The target was a bacteriocin immunity protein from Streptococcus: MEKKRQRLYDVIRQAYDYPENRENVALSQLLLAASNRLIKHSNPLLVAYQLNQDVDNYLLDNDILLPKSLCRFKQSLEKYILEEASSV

The starting antibody Fv, with each chain numbered sequentially, was: VH: EVQLVQSGAEVKKPGESLKISCKGSGYDFRFYFIGWVRQMPGKGLEWMGDISPGYSVITYSEKFKVQVTISADKSISTAYLQWSSLKASDTAMYYCAREIDYTEYSILSAMAYWGQGTLVTVSS VL: DIVMTQTPLSLSVTPGQPASISCRSSQSLDQSDGLTYLHWYLQKPGQSPQLLIYKISNRASGVPDRFSGSGSGTDFTLKISRVEAEDVGVYYCSQSDGKHTTFGQGTKVEIK

Co-folded model of the target and the binder:
Amino acid sequence: MEKKRQRLYDVIRQAYDYPENRENVALSQLLLAASNRLIKHSNPLLVAYQLNQDVDNYLLDNDILLPKSLCRFKQSLEKYILEEASSV
Amino acid sequence: EVQLVQSGAEVKKPGESLKISCKGSGYDFRFYFIGWVRQMPGKGLEWMGDISPGYSVITYSEKFKVQVTISADKSISTAYLQWSSLKASDTAMYYCAREIDYTEYSILSAMAYWGQGTLVTVSS
Amino acid sequence: DIVMTQTPLSLSVTPGQPASISCRSSQSLDQSDGLTYLHWYLQKPGQSPQLLIYKISNRASGVPDRFSGSGSGTDFTLKISRVEAEDVGVYYCSQSDGKHTTFGQGTKVEIK
């Protein structure tokens, strides 16, 4: 559980490393909320699923094509979800 | 193991089209950027651009954005670099490279895995 | 785009002696909002490039500990504590800013 939690923190931090994401109020709030759930010991896989959906909804709701600043994050997050779901 | 295998050497004339390929194996092709790097004879490395095959997100170097097209077919784990009309100045070695895994090294855009290169010769 | 400038462009070294390669960026990498990373590659004669050092100072898998990287701001250095015959080739620094990657011109290292 702690390794799975740390890995997800790293994925979120990588997203936050992009200034476009860090300075975007909506995106930074989504990242912060996910980090807070991890601090409060929510199930990391559930946090990852929720974060992935929230980002997709943000893009859809605003008619935004996936920018490069989020692409690597989405790749990492979906890889995390796939690998951690199959390790059960 | 991660492997990138590129298509074979090409000898072309100016004005001809060309599409070279880079096939990835040993990993899930969707989840990593593939970059293209040019090396002109006796010269250094030049980044041309990259692609996320899973999302079809493409970035070009300003120098190359009108000269080449980057694409991928994730169903066969292959990235492509193509020209609609070659010039003699396109004579070079072209490498594809995959970025390092984020979980191992916690970095982005470092190119840890390289293809063997495709030599393209364009001459009259 | 950020321009990366390497010095020297060529270096001839007696085996067993140290070597040092400098890489300078046109903008501070410390002030690129945390996304700009400095990497080093080696291209041995007749081979594809290989990742040597990533994120300034981290050795890639299989890279001997005689290689070290350091620096900050605009000035970065690759050091080889004792050059061996297998270390010959062209060394490139690069930076990546989350969108674009640029390479230095390369430094050719030879054994004399």

All structures and binding changes described here were predicted computationally, not observed in experiments.

The first variant carried VH S106T, at a serine that only grazed target Q14. The substitution left predicted affinity about as it was, and the starting design remained the incumbent. Threonine brushed target Q14 and D17, apparently too lightly for its extra methyl group to matter.

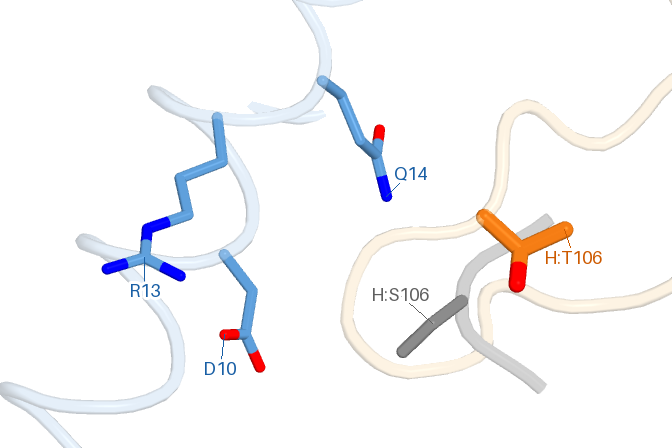
VH S106T is shown near target D10, R13 and Q14, with the old side chain gray, the new one orange and target residues blue. In every panel, a dashed line is a polar contact in that particular model; the description keeps to bonds found in a majority of the models.

VH S109T replaced a serine hydrogen-bonded to target R72. The binder's modelled hold was essentially unchanged, so the incumbent stayed. Threonine scarcely reached R72, but VH I107 gained packing against target Q14, perhaps offsetting the lost bond.

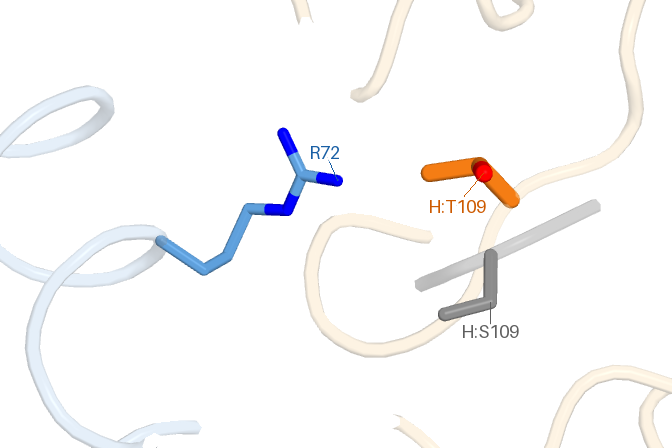
VH S109T is shown beside target R72.

VH F33E and VL L35W came together. The phenylalanine had packed against target K68, C71, R72 and Q75, and the leucine against target Y18 and P19. Set against the incumbent, this variant was a far weaker predicted binder and could not be placed reliably on the target. Losing a broad aromatic contact or crowding in a tryptophan could each have been responsible.

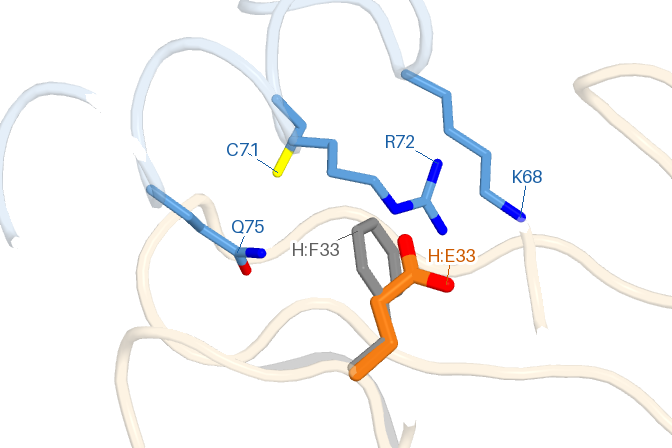
VH F33E is overlaid on the incumbent's pose, with target K68, C71, R72 and Q75.

VH E99Y and VH T103E altered a glutamate salt-bridged to target R72 and a threonine resting against target R7. The pair weakened predicted affinity. Tyrosine hardly touched R72 and the new glutamate found no steady partner. VH I107 now packed against R72, but this probably could not replace the charge pair.

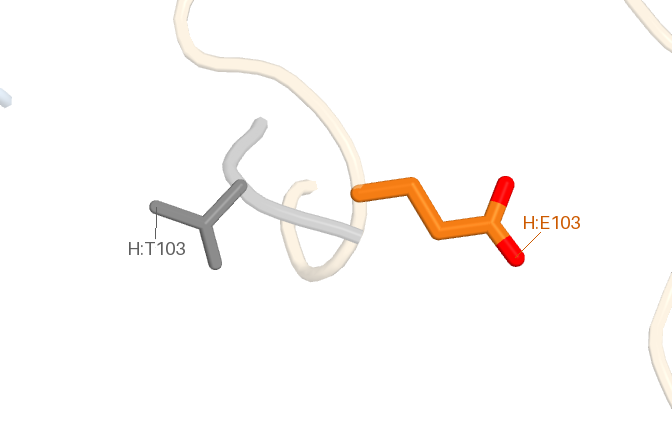
VH T103E is shown with the old binder overlaid on the new pose and no target residue close enough to draw.

VH V57L and VH Y102P changed a valine lying against target K68 and C71 and a tyrosine against target S76. The modelled hold tightened, and this variant became the incumbent. Leucine kept the valine's partners, while the proline backbone hydrogen-bonded to target Q14. VL D33 also gained a salt bridge to target R22, and VL G98 a backbone hydrogen bond to target R72. A fuller hydrophobic contact, a stiffer CDR-H3 loop or both may have helped.

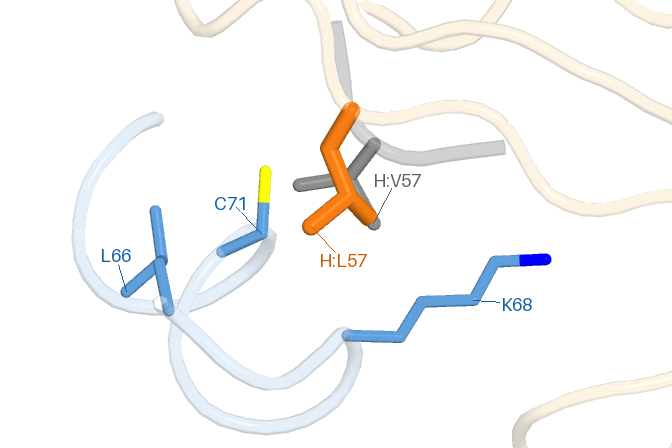
VH V57L is shown with target L66, K68 and C71.

VL K99Y replaced a CDR-L3 lysine whose backbone hydrogen-bonded to target K68. The variant was a stronger predicted binder than the incumbent and took its place. Tyrosine kept that bond, packed against target Y18 and K68, and hydrogen-bonded to target E20. Its ring and hydroxyl apparently used a surface that lysine had left idle, and removing a positive charge near K68 may also have helped.

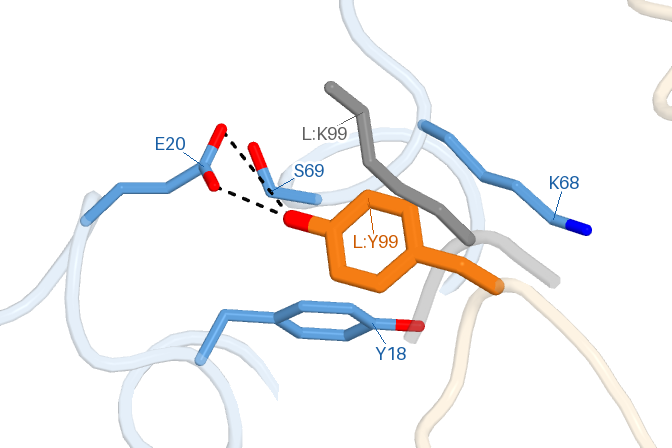
VL K99Y is shown with target Y18, E20, K68 and S69.

VH F31R was paired with VH S109D. The phenylalanine had lain along target Q75, E78, K79 and L82, with a backbone hydrogen bond to Q75, and the serine had bonded to target R72. Predicted affinity fell sharply, and no dependable pose emerged. Arginine may have been a poor substitute for a ring lying on a helix, although the aspartate could have shared the blame.

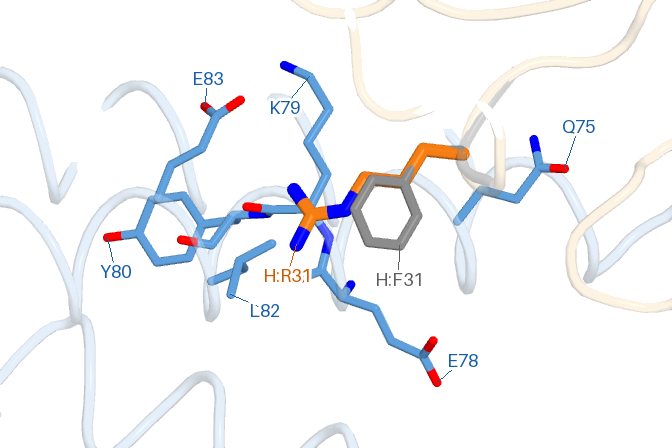
VH F31R is overlaid on the incumbent's pose, with target Q75, E78, K79, Y80, L82 and E83.

VL G98K added a side chain to a glycine whose backbone hydrogen-bonded to target Y18 and R72. The computed hold loosened. Lysine kept the Y18 bond, packed against target D17 and Y18, and bonded to the D17 backbone, but both this position and VH S109 lost their hydrogen bonds to R72. Those bonds seemed to outweigh the gains, which included new packing by VH I107 and VL D33.

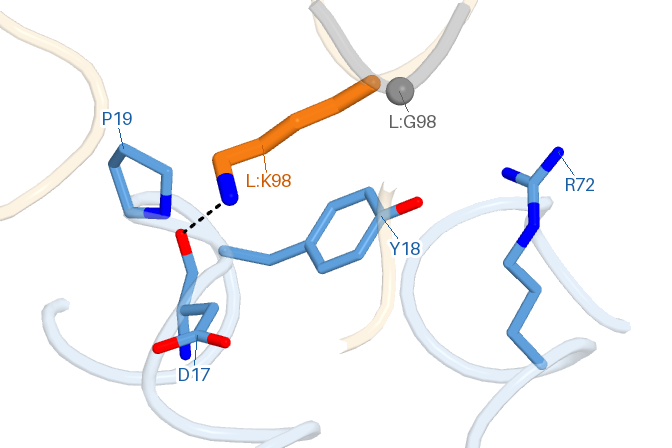
VL G98K is shown with target D17, Y18, P19 and R72.

VH F31L and VH D50M replaced the ring lying on target Q75, E78, K79 and L82 and an aspartate salt-bridged to target K68. Compared with the incumbent, the variant was predicted to bind far more weakly, and its placement was uncertain. Methionine could not form a salt bridge and leucine offered less surface, so either might have been costly.

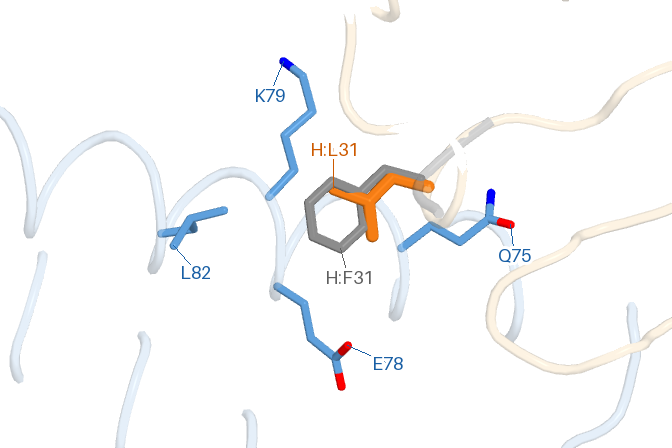
VH F31L is overlaid on the incumbent's pose, with target Q75, E78, K79 and L82.

VH F33L and VL G98M changed the ring contacting target K68, C71, R72 and Q75 and the glycine bonded to target Y18 and R72. Together they greatly weakened predicted affinity and left no trustworthy pose. The result fitted a need for an aromatic ring at the first position or for glycine at the second, without separating the two.

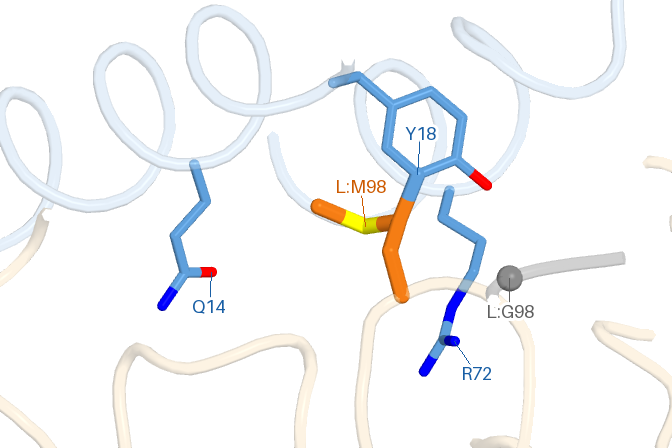
VL G98M is shown with target Q14, Y18 and R72.

VH S106G removed a serine that by now hydrogen-bonded to target D17, while VL Q31D changed a glutamine with no steady target contact. The modelled hold tightened, and both were carried into a new incumbent. Glycine only grazed D17, the aspartate made no lasting contact, and VH D101 lost a salt bridge to target K79. However, VH T103 gained a hydrogen bond to target Q14, and VH I107 packed against target Q14 and Y18. Glycine may have let CDR-H3 settle more closely, though its contribution was not isolated.

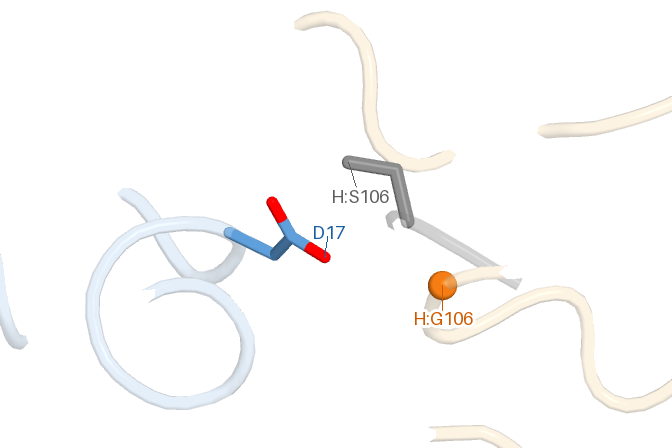
VH S106G is shown beside target D17.

VH D50E and VH I107L altered the aspartate paired with target K68 and the isoleucine against target Q14, Y18 and R72. This variant was a weaker predicted binder than the incumbent. Glutamate bridged both K68 and R72, VH D101 regained its bridge, and VH T103 packed against target S76. Yet leucine lost Q14, and VH F31, T59 and E99 lost packing against target Q75, K68 and R72, respectively. Extra charge pairs apparently did not compensate for a poorer fit.

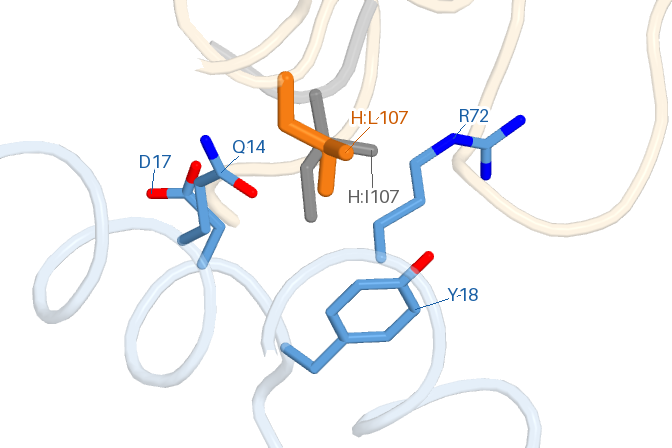
VH I107L is shown with target Q14, D17, Y18 and R72.

VH D50Q and VH L57E replaced the salt-bridge partner of target K68 and the leucine covering target P67, K68 and C71. Predicted affinity dropped steeply. The binder adopted a different pose, in which glutamine brushed target K40 and glutamate formed a salt bridge to target R37 and a hydrogen bond to target S42. Moving the negative charge onto a hydrophobic contact had probably spoiled the original fit around K68.

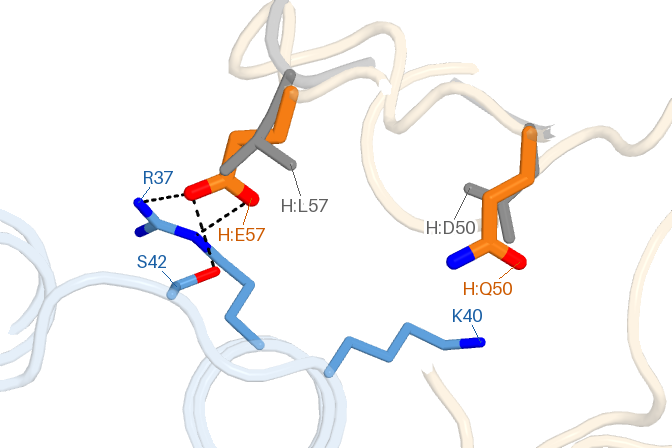
VH L57E and D50Q are shown with target R37, K40 and S42, with the old binder overlaid on the new pose.

VH P102D was combined with VL D33A. The proline had packed against target Q14 and R72, with a backbone hydrogen bond to Q14, and the VL aspartate had rested against target P19. The computed hold loosened greatly. The new aspartate hydrogen-bonded to target S76 and salt-bridged to target K79, while alanine only skimmed target D17 and R22. VH positions 102 and 103 both lost their Q14 bonds, and VH F31 and E99 lost some packing. Proline may have been holding the loop in shape, although a cost from the alanine could not be excluded.

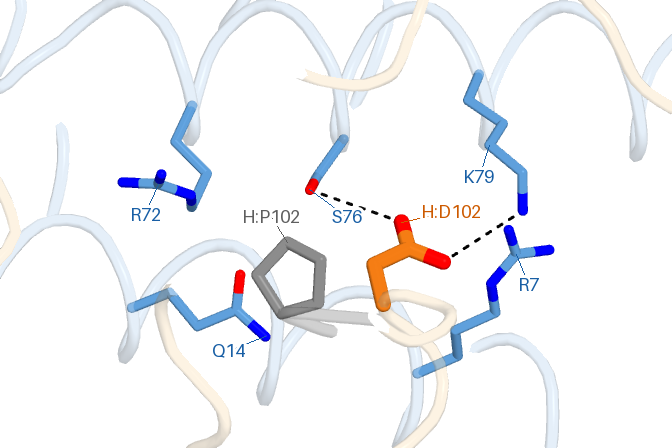
VH P102D is shown with target R7, Q14, R72, S76 and K79.

VH F31G and VH S109T changed the ring along target Q75, E78, K79 and L82 and the serine bonded to target R72. Set against the incumbent, the variant was a far weaker predicted binder. Glycine kept only the backbone bond to Q75, threonine scarcely reached R72, and VH E99, P102 and T103 each lost a contact. Because S109T alone had been about neutral, albeit in the starting design, the missing ring was the likelier cause.

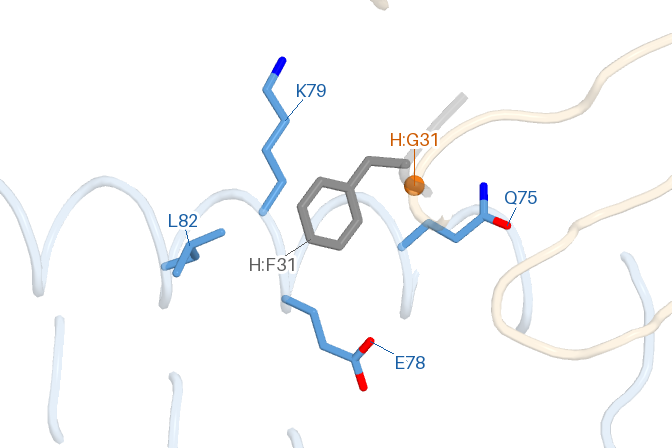
VH F31G is shown with target Q75, E78, K79 and L82.

The best design overall carried VH V57L, Y102P and S106G with VL Q31D and K99Y. It was predicted to bind far better than the start, with a confidently modelled interface. Its sequence was: VH: EVQLVQSGAEVKKPGESLKISCKGSGYDFRFYFIGWVRQMPGKGLEWMGDISPGYSLITYSEKFKVQVTISADKSISTAYLQWSSLKASDTAMYYCAREIDPTEYGILSAMAYWGQGTLVTVSS VL: DIVMTQTPLSLSVTPGQPASISCRSSQSLDDSDGLTYLHWYLQKPGQSPQLLIYKISNRASGVPDRFSGSGSGTDFTLKISRVEAEDVGVYYCSQSDGYHTTFGQGTKVEIK

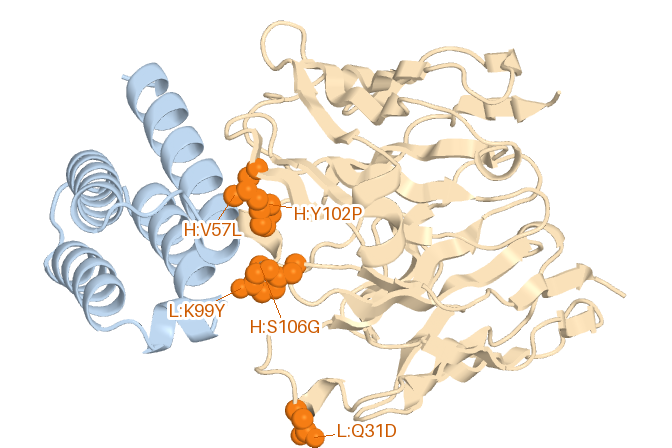
The final complex is shown with the target pale blue, the binder pale orange and the side chains that differ from the start as orange spheres.

The predictions favored aromatic rings at VH 31 and 33 along the target helix running from K68 to L82, beside VH Y32 and Y55, which were never varied. Target K68 and R72 were best met by aspartate at VH 50 and glutamate at VH 99, with hydrophobic leucine at VH 57. Around target Q14, Y18 and E20, the preferred combination was proline, threonine, glycine and isoleucine at VH 102, 103, 106 and 107, with glycine at VL 98 and tyrosine at VL 99. Although most of the evidence came from paired substitutions, the predictions argued against removing the phenylalanine rings, neutralizing either acid, putting charge on the hydrophobic contacts, adding a long side chain at VL 98, or trading close packing for more salt bridges.